The target is a bacterial glutathione S-transferase, from a family of enzymes that attach glutathione to reactive compounds.

Target sequence: MLEELGIPYDLSPVDMLKGEHKHPDYLKVHPLGALPAIEDDGGPLFESAAIIMQLADKYPEKKLAPPVGTYERGEYYQWILFAMTEMEPQLVTIAQHTRFLPEAERSTAAVTRASKRFQTVAAVLEARLKGRDFIVGNTFSAADVVLGGVLYFASLMEQLHDDLPALKAYRAHVLERPGAKTGYRG

Starting 65-residue minibinder: MTEKELEKLLKLFQERQEEFDEEVKKFGEDEDVEELLFKIPPFKYKAQILQMELQYLARLIEKER

The predicted pose of the binder on its target:
Amino acid sequence: MLEELGIPYDLSPVDMLKGEHKHPDYLKVHPLGALPAIEDDGGPLFESAAIIMQLADKYPEKKLAPPVGTYERGEYYQWILFAMTEMEPQLVTIAQHTRFLPEAERSTAAVTRASKRFQTVAAVLEARLKGRDFIVGNTFSAADVVLGGVLYFASLMEQLHDDLPALKAYRAHVLERPGAKTGYRG
Amino acid sequence: MTEKELEKLLKLFQERQEEFDEEVKKFGEDEDVEELLFKIPPFKYKAQILQMELQYLARLIEKER
Repeated sequence: MLEELGIPYDLSPVDMLKGEHKHPDYLKVHPLGALPAIEDDGGPLFESAAIIMQLADKYPEKKLAPPVGTYERGEYYQWILFAMTEMEPQLVTIAQHTRFLPEAERSTAAVTRASKRFQTVAAVLEARLKGRDFIVGNTFSAADVVLGGVLYFASLMEQLHDDLPALKAYRAHVLERPGAKTGYRG
Repeated sequence: MTEKELEKLLKLFQERQEEFDEEVKKFGEDEDVEELLFKIPPFKYKAQILQMELQYLARLIEKER
């Protein structure tokens, strides 16, 4: 698992049992959660999708988001929220119950339900992506960045089965972009 | 599985967060906005997986005490 993510294990030791303020506070109560956070002009900002949308809008000349008020902007919101609310939580449940909870706390029933729900939701996205290079309109947007990330996670959780060929092709298309190479390597 | 492994993972998580914060702060100096956006999801998911692994190891260590 950690080797697939490129995480090195070669660091100096410290007494973790005495670091309660480091352990429970950092992992459960990090000021902005366990998610990426940025400092913007008005203060801290969290939620990865919100950060992505804000940065796309901060540089409108890059055309990484549909114009506000258009139908395409509504689809942009729709698919970003679909990824974060319908897809990602199922993958987190699968990860917890297959790997990261103590074995006595794992539930195969929870994995089965989450995987079944994910496949149902992924089929909606599969149908959307047939004949498309991008999730909204005919151009790349930050919605593709969000979806590419969720599909990367889905692949790590082994949820991209052979009956999802449009999703698999889309994930490859998005993640093979030159702009995606440094983020996913390292 | 050891307390040393848990410490290594925690330090890695903290270092990755600090590196990510620095890249975002330098955003105006790097004009490739698409590349910046593409750093966010992989950082998020690697951090989530690492956090879950840290929680798992911490529970095992407490249980063995």

The site is largely helical, with nonpolar residues such as Ile52, Phe100, Val145 and Phe153 alongside charged Glu88 and Arg177. The binder meets it mainly through its second helix. All structures and binding outcomes here are computed predictions, not measurements.

## Design 1: M52W

What is the predicted verdict on M52W: tighter, looser or the same binding?

Much looser. In helix 2, the binder's Met52 rests against the target's Ala95, Gln96 and Phe100. Tryptophan is larger and stiffer, but the variant cannot be placed reliably, so the cause is unclear. The starting sequence remains the working design.

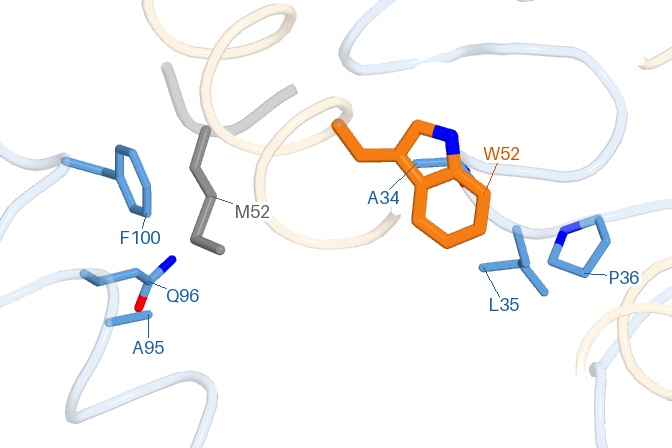
M52W overlaid on the earlier pose near target Ala95, Gln96 and Phe100, with the old side chain gray, the new one orange and target residues blue. The close-ups each come from a single predicted structure, whose polar contacts are dashed; some don't hold up in repeat predictions, and the text doesn't count them.

## Design 2: L10I

Is the L10I variant predicted to lose affinity?

No, affinity is about preserved. Leu10 in binder helix 1 only grazes target Tyr26, and isoleucine makes no lasting contact in the shifted pose. That touch probably matters little. Leucine stays.

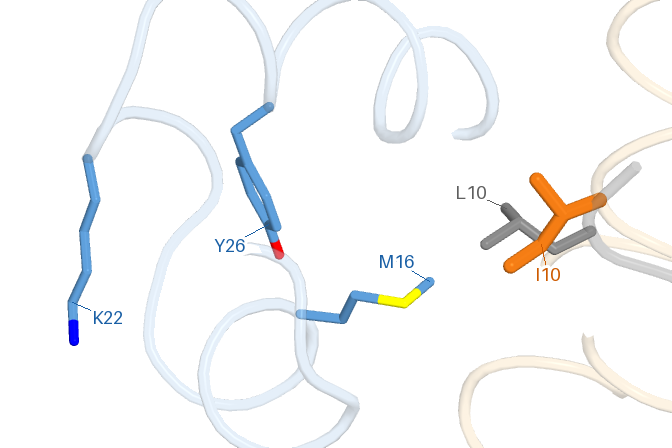
L10I with target Met16, Lys22 and Tyr26.

## Design 3: R59S

If R59S went into the binder, would the modelled complex be more or less stable?

About equally stable. Arg59 in binder helix 2 lies against target Pro102 and forms a salt bridge with Glu105. Short, neutral serine merely brushes Pro102 as the pose shifts, suggesting the bridge is dispensable. Arginine is retained.

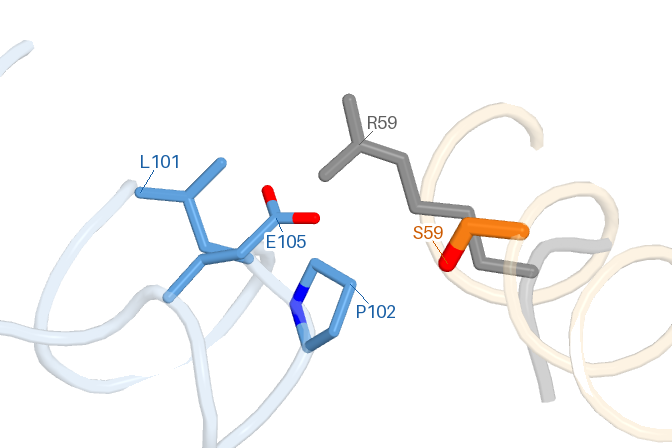
R59S with target Leu101, Pro102 and Glu105.

## Design 4: E15D

Would an E15D variant be expected to beat the working design at binding?

Probably not; they would be even. The substitution shortens a helix 1 side chain while keeping its charge. Although the pose shifts, neither residue steadily touches the target, and glutamate stays.

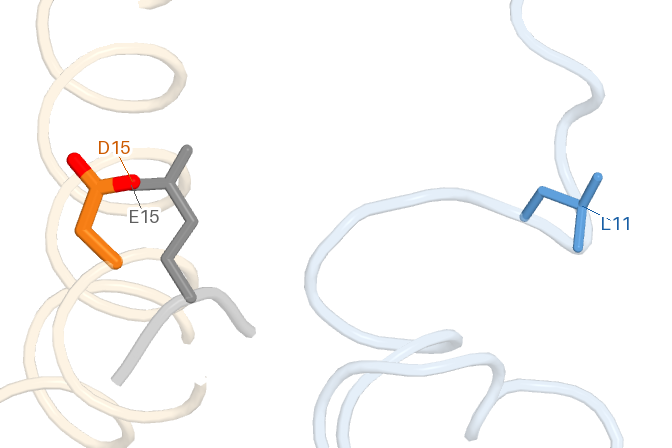
E15D with target Leu11.

## Design 5: F13Y

What is the computed verdict on F13Y: tighter, looser or unchanged binding?

Tighter. Phe13 in binder helix 1 contacts target Tyr26, whereas tyrosine, with its added hydroxyl, has no steady partner. The pose shifts: binder Lys26 hydrogen-bonds to the backbone of target Gly183 and Arg185, and binder Lys39 meets Thr182, while some packing is lost elsewhere. The benefit may therefore come from repositioning. F13Y enters the working design.

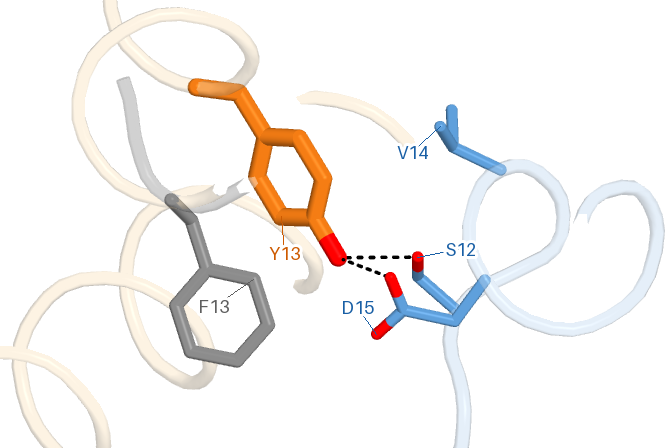
F13Y with target Ser12, Val14 and Asp15, the old binder overlaid on the new pose.

## Design 6: V33L

Does the V33L variant lose predicted affinity?

No, it holds about level. At this helix 2 position, both residues contact the target's Tyr59, Lys62 and Leu64, so the patch seems to accept either aliphatic side chain. The pose shifts and binder Gln48 reaches target Leu35 without evident benefit. Valine stays.

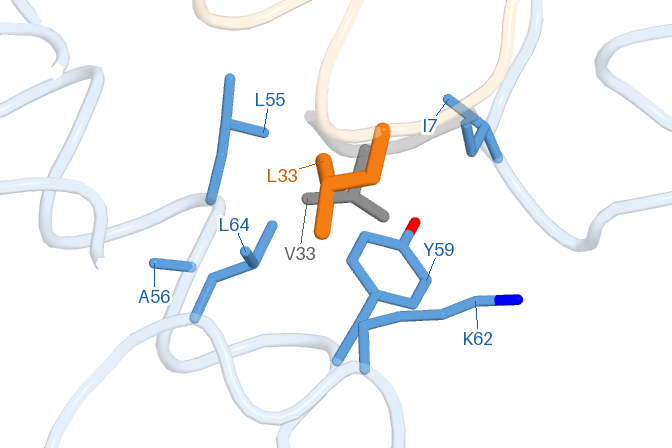
V33L with target Tyr59, Lys62 and Leu64.

## Design 7: D30P+M52W

With D30P+M52W in the binder, would the predicted complex be more or less stable?

More stable. Binder Met52 by now touches only target Phe100, while Trp52 spreads its broad ring across Val92, Ala95 and Phe100. Binder Glu53 gains a salt bridge to target Arg99, although binder Lys26 loses its hydrogen bonds. Loop position 30 makes no steady contact either way, but proline may stiffen the loop.

M52W alone fared badly in the starting sequence, so its effect appears to depend on context. Neither substitution can take sole credit, and both are carried forward.

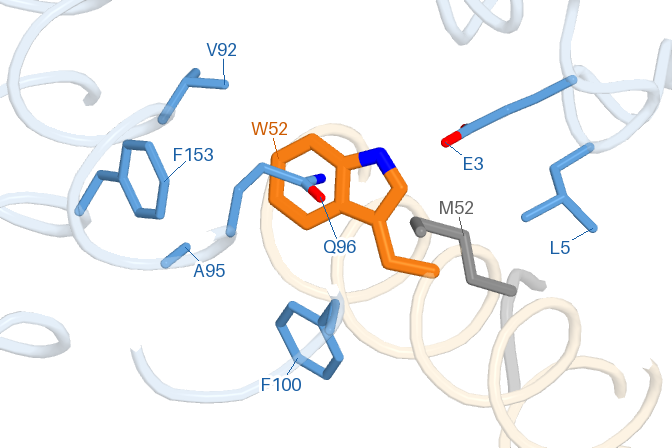
M52W with target Val92, Ala95, Phe100 and Phe153.

## Design 8: F38E+Y45W

If built, would F38E+Y45W be expected to bind better than the working design?

Probably not; it would fall far short, with no dependable pose. In helix 2, binder Phe38 nestles among target residues including Phe140, Val145 and Val174, where burying a glutamate is probably costly. Binder Tyr45 hydrogen-bonds to target Glu88, and bulkier tryptophan lacks its hydroxyl. Either substitution could be responsible, and both are dropped.

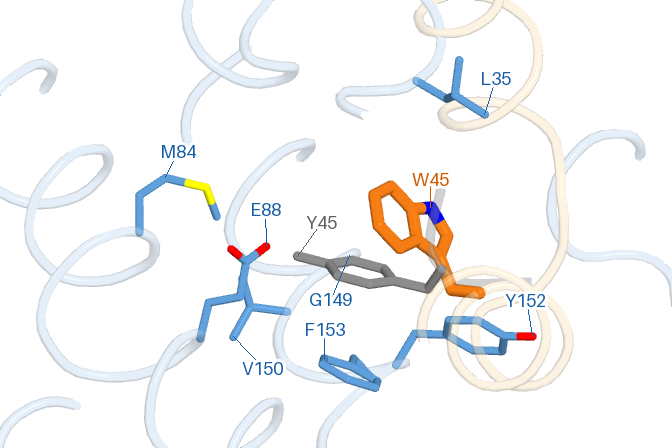
Y45W overlaid on the earlier pose, with target Glu88, Tyr152 and Phe153.

## Design 9: Y45I

Is the predicted verdict on Y45I tighter, looser or the same binding?

Looser. Isoleucine still reaches the target's Tyr152 and Phe153, but gives up the hydrogen bond to Glu88 and the packing against Gly149 and Val150. This spot seems to suit a long ring with a polar tip, and the binder keeps Tyr45.

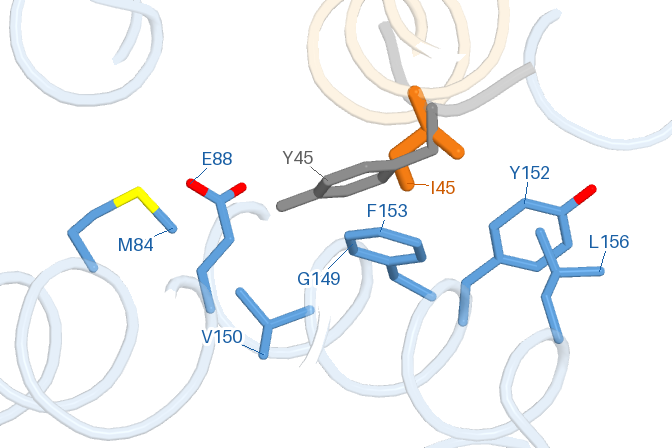
Y45I with target Glu88, Gly149, Val150, Tyr152 and Phe153.

## Design 10: E53V

Is the E53V variant expected to lose affinity?

Yes, a great deal. Glu53 in binder helix 2 pairs with target Arg99 and leans on Phe100. Valine cannot form that salt bridge and favors helices less. Both effects may contribute, though the variant has no reliable pose to inspect. Glutamate stays.

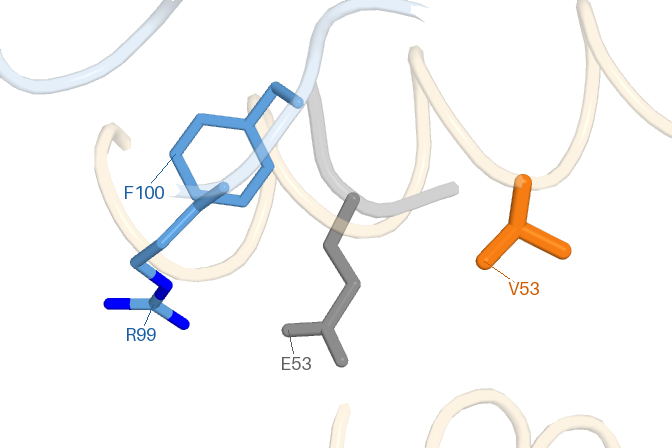
E53V overlaid on the earlier pose, with target Arg99 and Phe100.

## Design 11: F38A+Q51F

Would F38A+Q51F make the modelled complex more or less stable?

Far less stable, with no convincing placement of the binder. Alanine removes the ring that binder Phe38 sets among target Phe140, Val145 and Val174. Binder Gln51, also in helix 2, only skims target Gly6, Ile7 and Leu35. An emptied pocket is a plausible cause, but the added bulk at position 51 cannot be excluded. Neither substitution is kept.

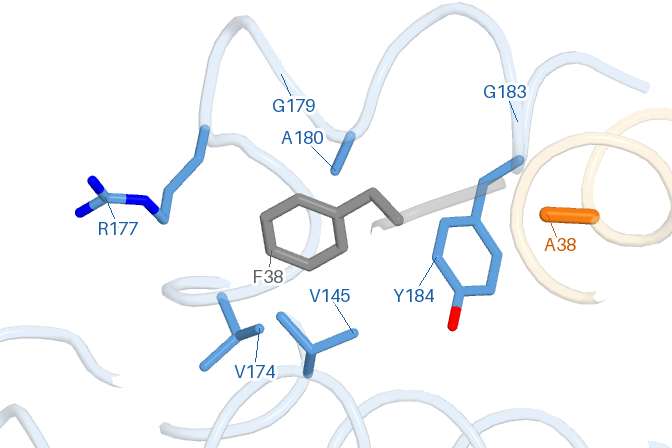
F38A overlaid on the earlier pose, with target Val145, Val174, Arg177 and Ala180.

## Design 12: L37I+W52I

Would an L37I+W52I variant beat the working design in predicted binding?

Probably not; it would fall short. In helix 2, binder Ile37 keeps leucine's contacts with target Ile52, Leu55 and Val145 and adds Ala142. At binder position 52, isoleucine retains target Phe100 but loses Val92 and Ala95. The pose shifts, and the salt bridge to target Arg99 disappears. Losing the large ring may explain the decline, though the two effects are not separated. Both substitutions are dropped.

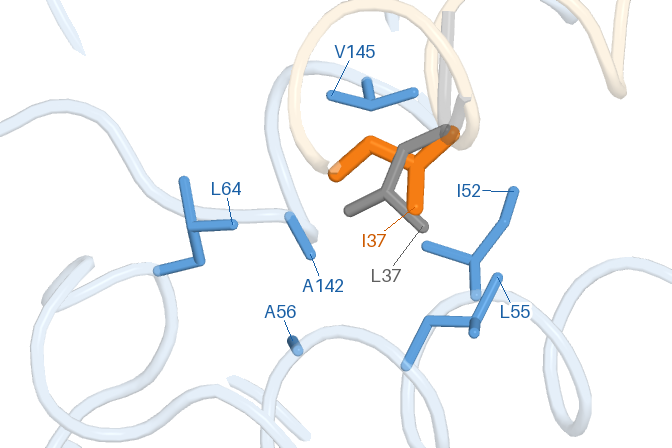
L37I with target Ile52, Leu55, Ala142 and Val145.

## Design 13: P41M

What verdict is predicted for P41M: tighter, looser or unchanged binding?

Tighter. Binder Pro41 touches target Ile52, Val145 and Gly149, and methionine trades Val145 for Val146. In the shifted pose, binder Phe20 gains target Ser12 and Pro13, and binder Lys46 hydrogen-bonds to the backbone of Gly183. A flexible nonpolar chain may fit this surface better, and removing proline may relax helix 2. P41M joins the working design.

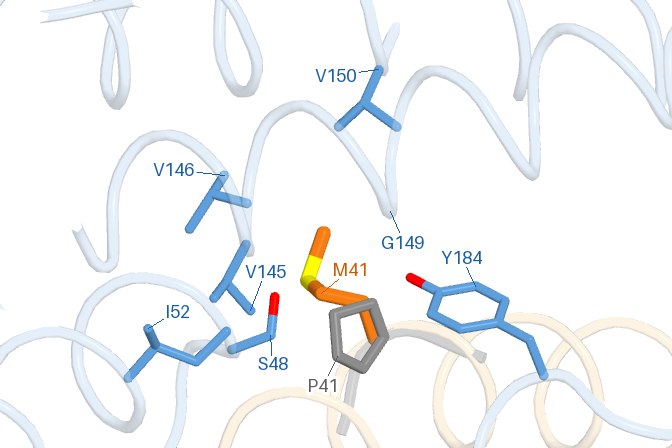
P41M with target Ile52, Val145, Val146 and Gly149.

## Design 14: E29P

Does the E29P variant lose computed affinity?

No, affinity is essentially preserved. Neither residue at this loop position steadily contacts the target. Binder Phe20 and Ile61 lose some packing at no apparent cost, and the working design is unchanged.

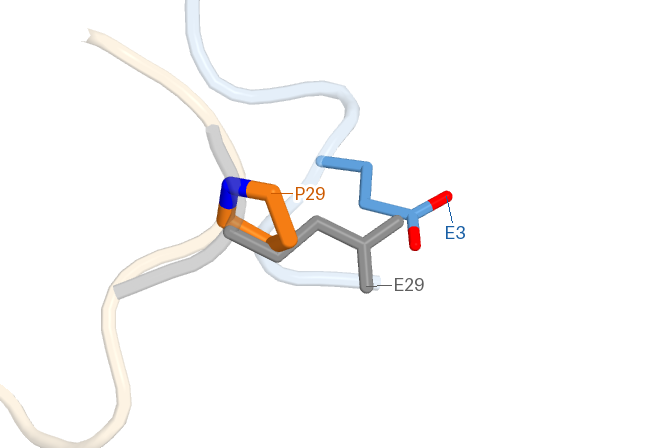
E29P with target Glu3.

## Design 15: A58L

If the binder carried A58L, would the predicted complex be more or less stable?

Less stable. Ala58, late in binder helix 2, sits against target Leu17. Leucine holds no steady contact, and binder Phe20 and Glu34 lose packing elsewhere. The larger side chain may not fit this close approach, so alanine stays.

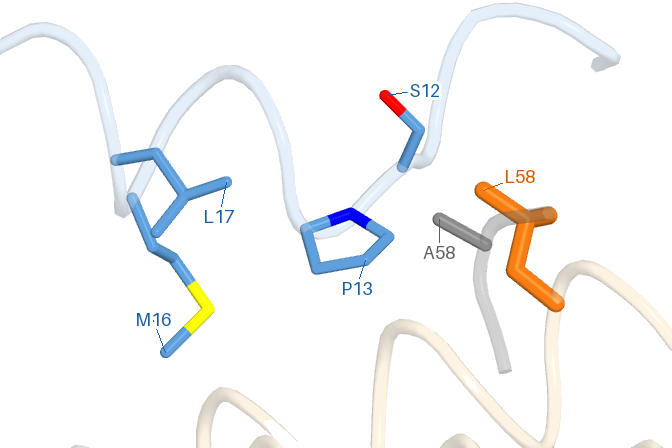
A58L with target Ser12, Pro13, Met16 and Leu17.

## The final design and what the target favors

The best overall is design 13, carrying F13Y+D30P+P41M+M52W. It is predicted to bind far better than the start, with a confidently modelled interface.

Final sequence: MTEKELEKLLKLYQERQEEFDEEVKKFGEPEDVEELLFKIMPFKYKAQILQWELQYLARLIEKER

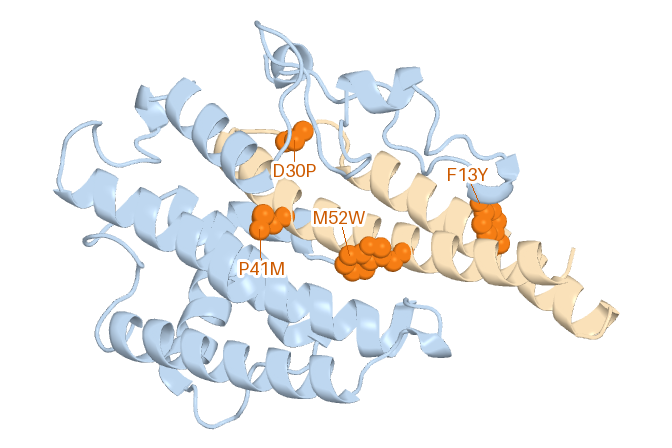
The final complex, with the target pale blue, the binder pale orange and side chains that differ from the start as orange spheres.

The predictions favor a nonpolar face on binder helix 2. Its Leu37, Phe38 and Met41 cover the target's patch around Ile52, Phe140 and Val145, while its Trp52, accompanied by Tyr13 and Pro30, spans target Val92, Ala95 and Phe100. Polar partners complement this packing: binder Lys44 and Tyr45 engage target Glu88, binder Glu34 pairs with Arg177, and in the final pose binder Tyr13 hydrogen-bonds to Asp15.

Within the binder, the predictions argue against shrinking Tyr45 to isoleucine, enlarging Ala58 to leucine, or replacing Glu53 with valine, although its salt bridge is absent from the final interface. They also favor keeping an aromatic ring at position 38, with the caveat that both designs lacking it carry a second substitution. The substitutions tried at positions 10, 15, 29, 33 and 59 make little predicted difference.